Designing a minibinder against a Bacteroidales DUF4143 domain-containing protein

This site on the DUF4143 domain-containing protein from Bacteroidales poses a problem of mixed chemistry. Leucines, a valine and aromatic rings lie among arginines and acidic residues, so a binder has to cover oily surface while accommodating charges of both signs. Ours is a helical minibinder of 63 residues. All structures and binding outcomes here are computed; none has been measured.

The target sequence is: NEDALRLCVRRLAESVMQPCSLNRLSNLVKSTGVPCSPSTIMEYVRYLQESCLLISLDNYASKFTEKETVKKHYFVDNGLLHLFINNPDTLLLENLCAITLYKKYGGGIYYFNRNIEVDFYVPDDGLAVQASYRMSDEATLEREIKALVALNSLYPLRKALIVTYEDEGVMEREGLKIEIVPVWKWVLNGES

The starting binder is: MDFKKIFEEIFKDADVNNMKVKHQRGAETFIELMNSGKYSEEEKEEIEDAFFKVLAEQIEKNR

The binder meets the target with its second and third helices. Each mutant is made from the best design so far, called the current lead, and compared with it. Edits always refer to binder residues.

Is it correct to say that F30L/R63K outperforms the starting design in binding the target? No, predicted performance is on par. In helix 2, F30 rests against the target's L80, L83 and F84, while the smaller leucine reaches only L83. At the binder's C-terminus, lysine keeps the salt bridge that arginine makes with the target's E43. Both edits preserve the side chain's general character, which may explain the tolerance. Neither is kept.

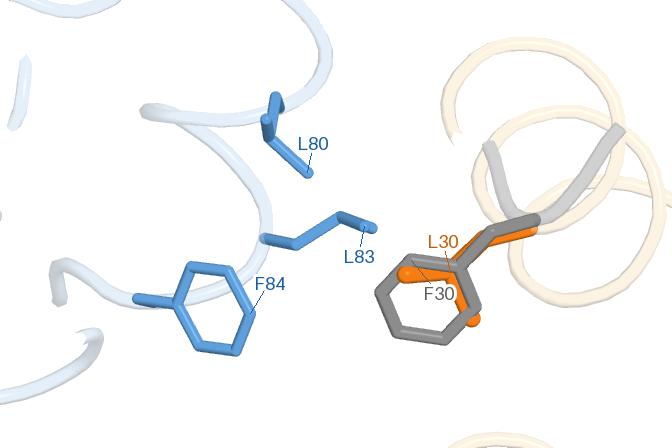
F30L beside the target's L80, L83 and F84, with the old side chain in gray, the new one in orange and target residues in blue. These views use one predicted model apiece and draw its polar contacts as dashes; some don't hold up in repeat predictions, and the text doesn't count them.

If you tried I59Y, what outcome for binding would you anticipate? The prediction is an improvement. Near the end of helix 3, isoleucine touches the target's L5, E43, Y44 and Y47. Tyrosine gives up L5, keeps the others and adds a hydrogen bond to E43. The binder's L55 also gains packing and a backbone hydrogen bond with the target's Y47. A ring with a polar tip seems well suited to a patch of tyrosines bordered by an acid. This mutant becomes the current lead.

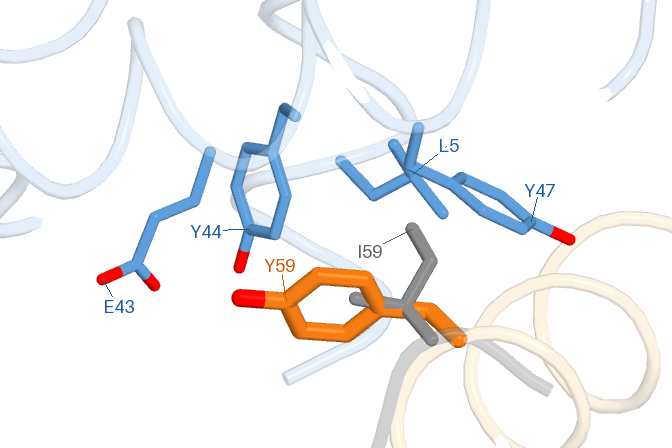
I59Y with the target's L5, E43, Y44 and Y47.

Is K53R deleterious to binding? No, it is predicted to be neutral. Lysine and arginine at this helix 3 position both lie against the target's E2. The charge is the same and no new interaction appears, so the current lead keeps its lysine.

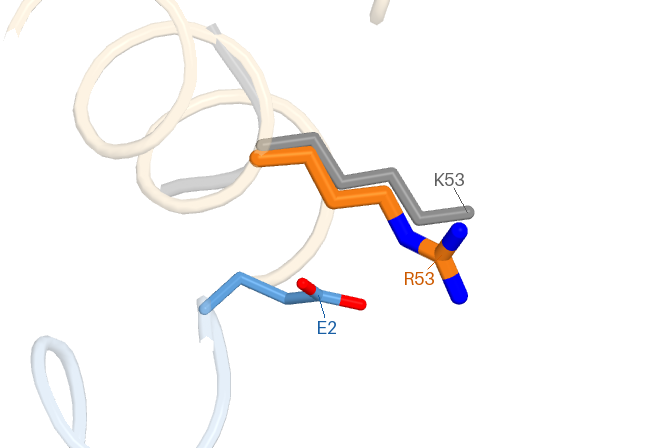
K53R next to the target's E2.

Does the F52V mutant bind less well than the current lead? Yes, far less well in the prediction. F52 extends from helix 3 to the target's L5, R6, V9 and F84. With valine there, the model cannot place the binder reliably. A short, branched side chain probably cannot fill the space that the ring occupies, and since this edit comes alone, it marks F52 as a likely anchor. Phenylalanine stays.

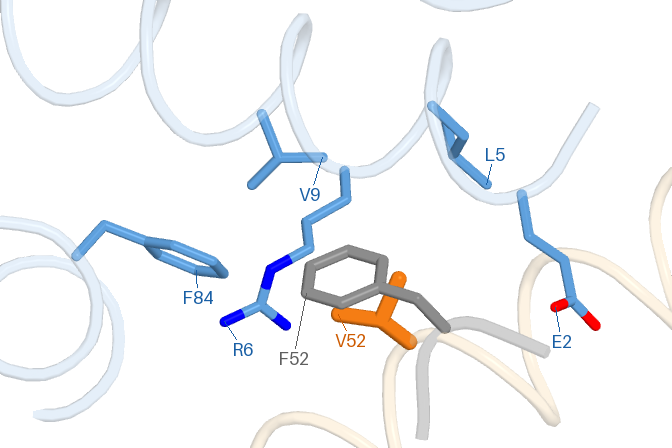
F52V among the target's E2, L5, R6, V9 and F84.

Does E28Q weaken or strengthen the binder's grip? Neither, as the modelled grip is essentially unchanged. E28, in helix 2, has no lasting contact with the target, and glutamine only grazes the target's D77. Removing a negative charge near an aspartate might seem useful, but this position appears too peripheral for that to register. The edit is dropped.

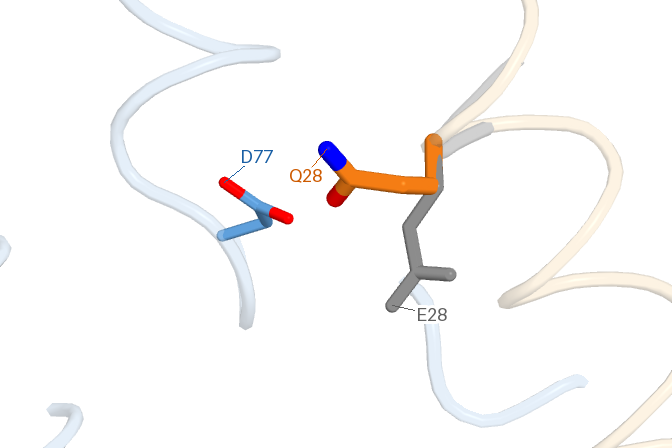
E28Q near the target's D77.

What would you expect from I31M/L55E/Y59F? Expect much weaker binding. In helix 2, methionine keeps isoleucine's contacts with the target's G79 and L80 and extends to D77 and L83. Glutamate at 55 hydrogen-bonds to the target's Y47 but loses leucine's packing against it and L5. Phenylalanine at 59 keeps the ring contacts without the hydrogen bond to E43. The binder's M19 also loses touch with Y47 and S51, and H23 switches its hydrogen bond from Y47 to S51. Placing a charge on oily surface and removing the hydroxyl are both plausible costs, but they cannot be separated here. The current lead stands.

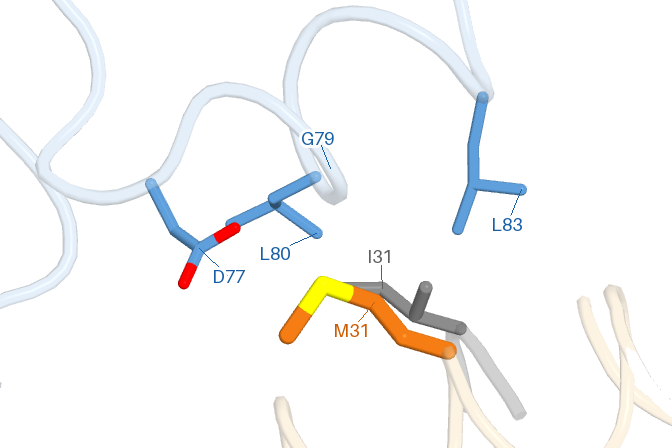
I31M with the target's D77, G79, L80 and L83.

Is it correct to say that F52Q/L55W outperforms the current lead? No, it is predicted to underperform badly. The model finds no dependable bound arrangement, so there are no new contacts to read. Glutamine puts a polar amide where F52 meets largely hydrophobic surface, and tryptophan adds bulk where L55 sits against the target's L5 and Y47. Losing the ring could be enough, given F52V, though tryptophan may contribute. Both edits are discarded.

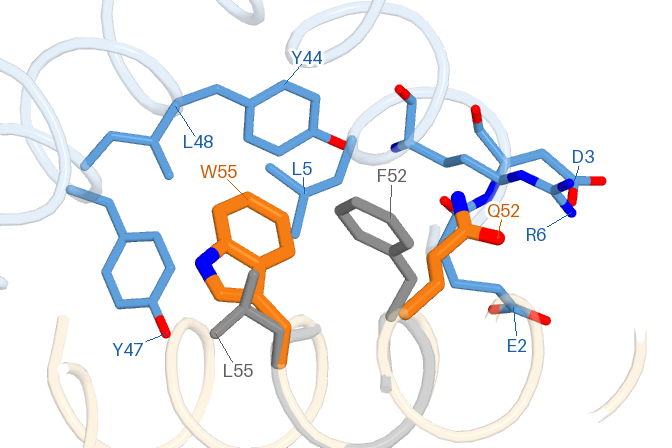
L55W and F52Q, laid onto the earlier design's pose, with the target's E2, D3, L5, R6, Y44, Y47 and L48.

If you tried E48D, what would you anticipate? Essentially no change in predicted binding. E48, in helix 3, forms salt bridges with the target's R6 and R10, and the shorter aspartate retains them. Its packing against R6 goes, as does the salt bridge from the binder's E45 to R6. This suggests that side-chain length is flexible here when the charge remains. The current lead keeps glutamate.

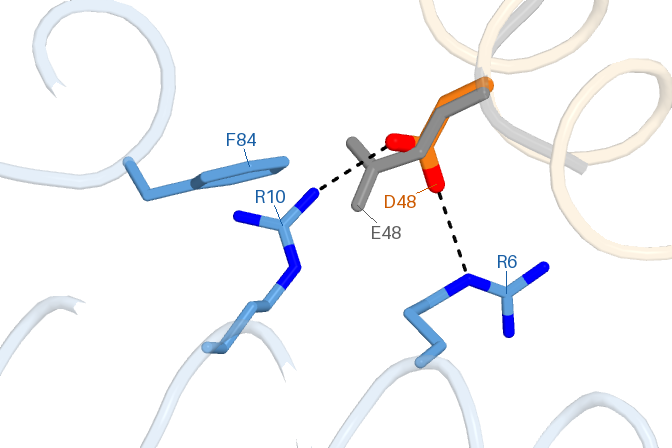
E48D with the target's R6, R10 and F84.

Is E28R/A56T deleterious to binding? No, the model finds it advantageous. Arginine gives the previously idle position 28 a salt bridge with the target's D77. In helix 3, alanine rests on the target's E2, whereas threonine only brushes E2 and L5. Elsewhere, the binder's Q24 gains a hydrogen bond to the backbone of C52 and I31 settles against D77, while K53 eases away from E2. The new charge pair is an appealing explanation, but neither edit is tested alone. Both enter the current lead.

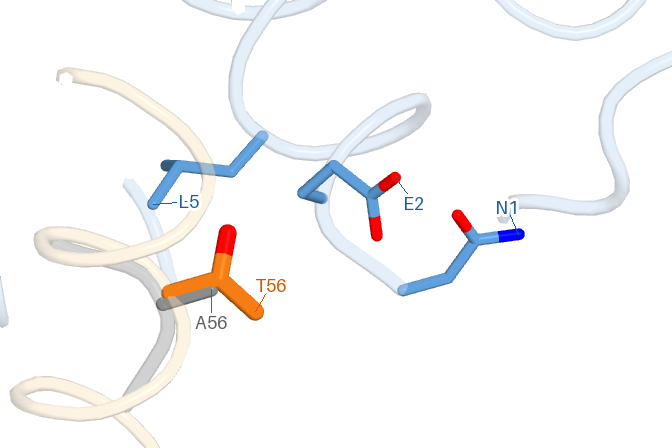
A56T near the target's N1, E2 and L5.

Does R28S/D49S/K53R bind less well than the current lead? No, it is predicted to bind better. Serine at 28 gives up the salt bridge with the target's D77, and the binder's Q24 loses its hydrogen bond. On helix 3, however, S49 hydrogen-bonds to the target's R6, which aspartate hardly reached, and R53 forms a salt bridge with D3, where lysine only skimmed E2. K53R was neutral earlier, so any benefit from it may depend on its surroundings; removing the nearby negative charge at 49 could free it to engage the target. All three edits are carried forward.

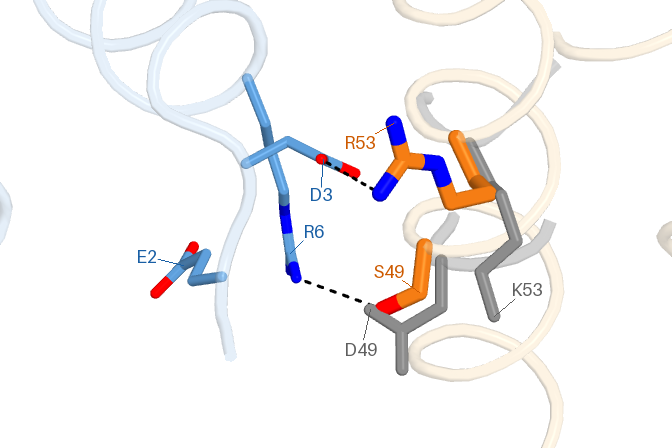
D49S and K53R with the target's E2, D3 and R6.

Does H23E/E48Q weaken or strengthen the grip? It weakens the predicted grip greatly. H23, in helix 2, hydrogen-bonds to the target's Y47 and S51 and lies against them and L53. Glutamate loses the bond to S51 and the contact with L53. Glutamine at 48 still touches and hydrogen-bonds to R6, but a neutral amide cannot keep the salt bridges with R6 and R10. The binder's M19 and F30 also shed some packing. Either edit could account for the decline, and neither is adopted.

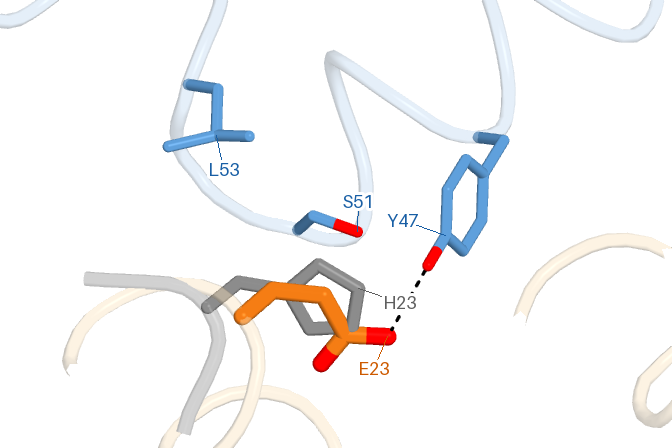
H23E with the target's Y47, S51 and L53.

What would you expect from A27K/Y59F? Expect far weaker binding, with no trustworthy model of the complex. A27, in helix 2, sits just within reach of the target's L53, so a long, charged lysine may crowd that hydrophobic surface. Phenylalanine at 59 again lacks the hydroxyl that bonds to the target's E43. Both mutants containing Y59F fare poorly, but each carries other edits, so its own cost remains uncertain. The current lead is unchanged.

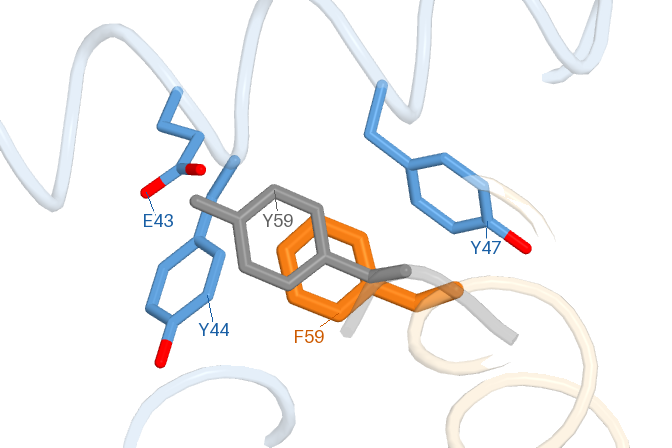
Y59F with the target's E43, Y44 and Y47.

Is it correct to say that L55F/Y59R outperforms the current lead? No, its predicted binding is much worse. Phenylalanine at 55 spreads beyond the target's L5 to Y47, L48, S51 and L53. Arginine at 59 forms a salt bridge with E43 and still meets Y47, but loses the packing on E43 and Y44. Meanwhile the binder's M19 parts from S51, H23 from L53 and S49 from R6. The larger ring may displace its neighbors, or arginine may cover this patch poorly. Extra contacts at one position need not improve the whole, and both edits are dropped.

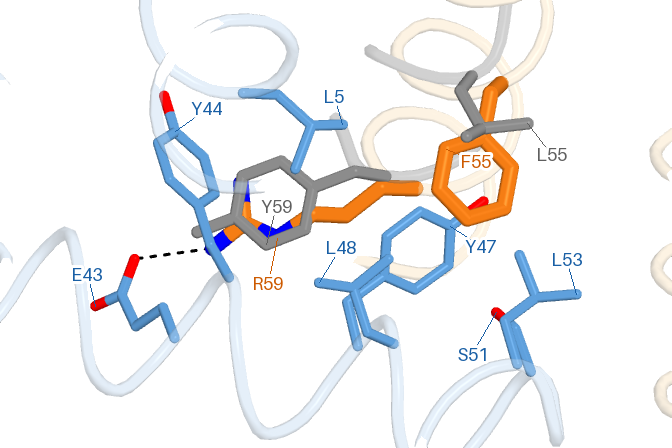
L55F and Y59R with the target's L5, E43, Y44, Y47, L48, S51 and L53.

If you tried R53Y, what would you anticipate? A decline in predicted binding. Tyrosine cannot replace arginine's salt bridge with the target's D3 and makes only glancing contact with E2. The binder's T56 moves against E2, but S49 loses its hydrogen bond to R6. The acidic start of the target chain appears to prefer a positive partner, so arginine stays.

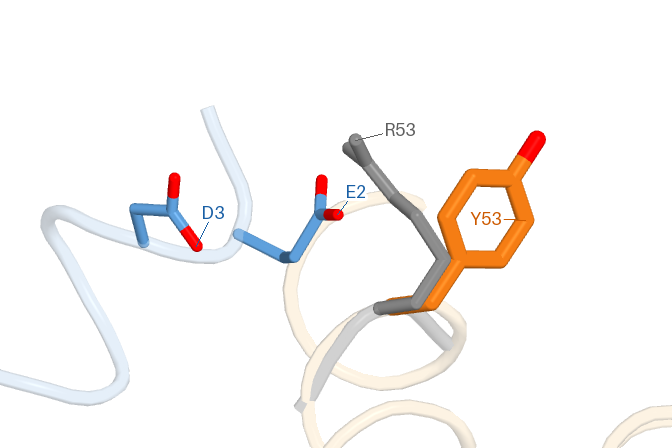
R53Y near the target's E2 and D3.

Is E45R/E48M/F52M deleterious to binding? Yes, severely so in the prediction, which yields no reliable pose. In the current lead, E45 pairs with the target's R6, and E48 with R6 and R10. These edits reverse one charge and erase the other, probably making helix 3 repel those arginines. They also replace the F52 ring with a flexible chain. With so much altered, no single edit can be blamed, and none is kept.

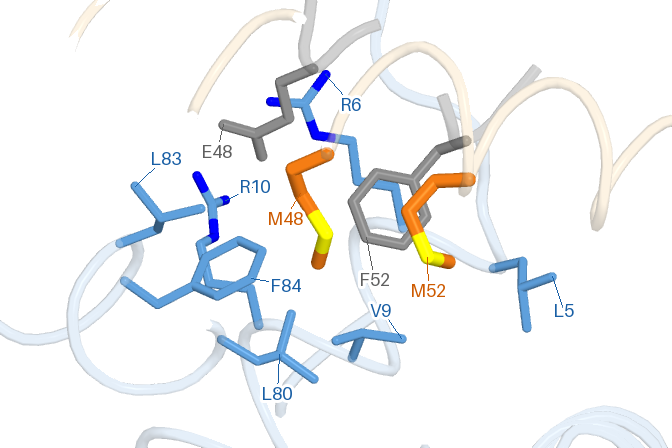
F52M and E48M with the target's L5, R6, V9, R10, L80, L83 and F84.

Does H23N bind less well than the current lead? Yes, it is predicted to bind far less well. Asparagine preserves histidine's hydrogen bonds to the target's Y47 and S51 but loses its packing against Y47 and L53. Despite new contacts from the binder's Q24 and Y59, the links from M19 to S51, S49 to R6 and R53 to D3 disappear. Hydrogen bonding alone seems insufficient here: the flat ring probably helps seat the binder, which also fits the result with H23E/E48Q. Histidine remains.

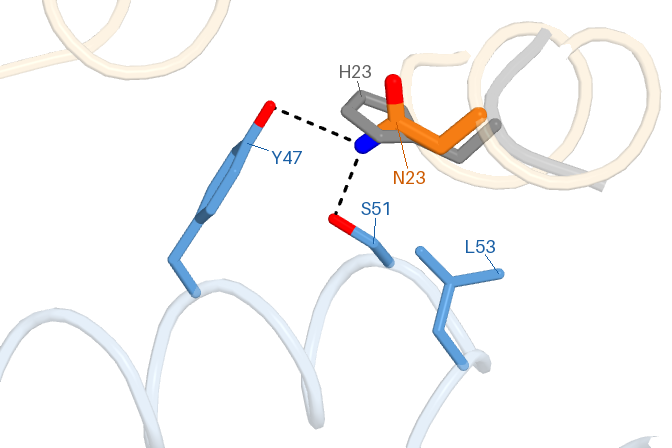
H23N with the target's Y47, S51 and L53.

Does M34L weaken or strengthen the grip? It weakens the modelled grip sharply. Methionine and leucine at this helix 2 position both touch the target's L83, so the local contacts do not explain the result. Over on helix 3, S49 loses its hydrogen bond to the target's R6 and R53 its salt bridge with D3. The branched leucine may shift how the binder sits, but that is conjecture. Methionine is retained.

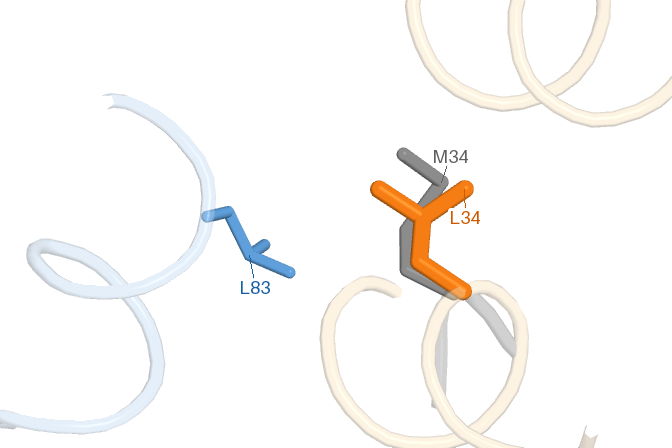
M34L against the target's L83.

The best design overall is the lead produced by R28S/D49S/K53R, which differs from the start by E28S/D49S/K53R/A56T/I59Y. It is predicted to bind far better than the starting design, and its interface is modelled with confidence.

Its sequence is: MDFKKIFEEIFKDADVNNMKVKHQRGASTFIELMNSGKYSEEEKEEIESAFFRVLTEQYEKNR

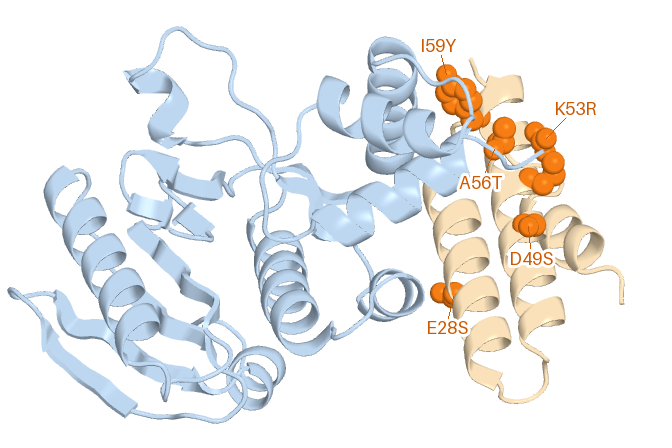
The whole final complex, with the target in pale blue, the binder in pale orange and side chains that differ from the start as orange spheres.

For this target, the predictions favor rings at three binder positions: phenylalanine at 52 against the target's L5, R6, V9 and F84; histidine at 23 against Y47, S51 and L53; and tyrosine at 59, lying on Y44 and Y47 and hydrogen-bonding to E43. Around them, the favored design has M19 beside the target's Y47, leucine at 55 on L5, and hydrophobic residues at 30, 31 and 34 covering the L80 and L83 patch. Position 30 appears to accept leucine, while 34 favors methionine.

Among the polar positions, the predictions favor an acid of either length at 48 facing the target's R6 and R10, supported by E45 and S49, and positive residues at 53 and 63 facing D3 and E43. Position 28 is permissive. The clearest things to avoid are shrinking F52, removing the H23 ring, and making M34L or R53Y. Charge or extra bulk at 55, lysine at 27, replacing Y59 and removing the acids at 45 and 48 also accompany poor predictions, although each is seen only alongside other edits.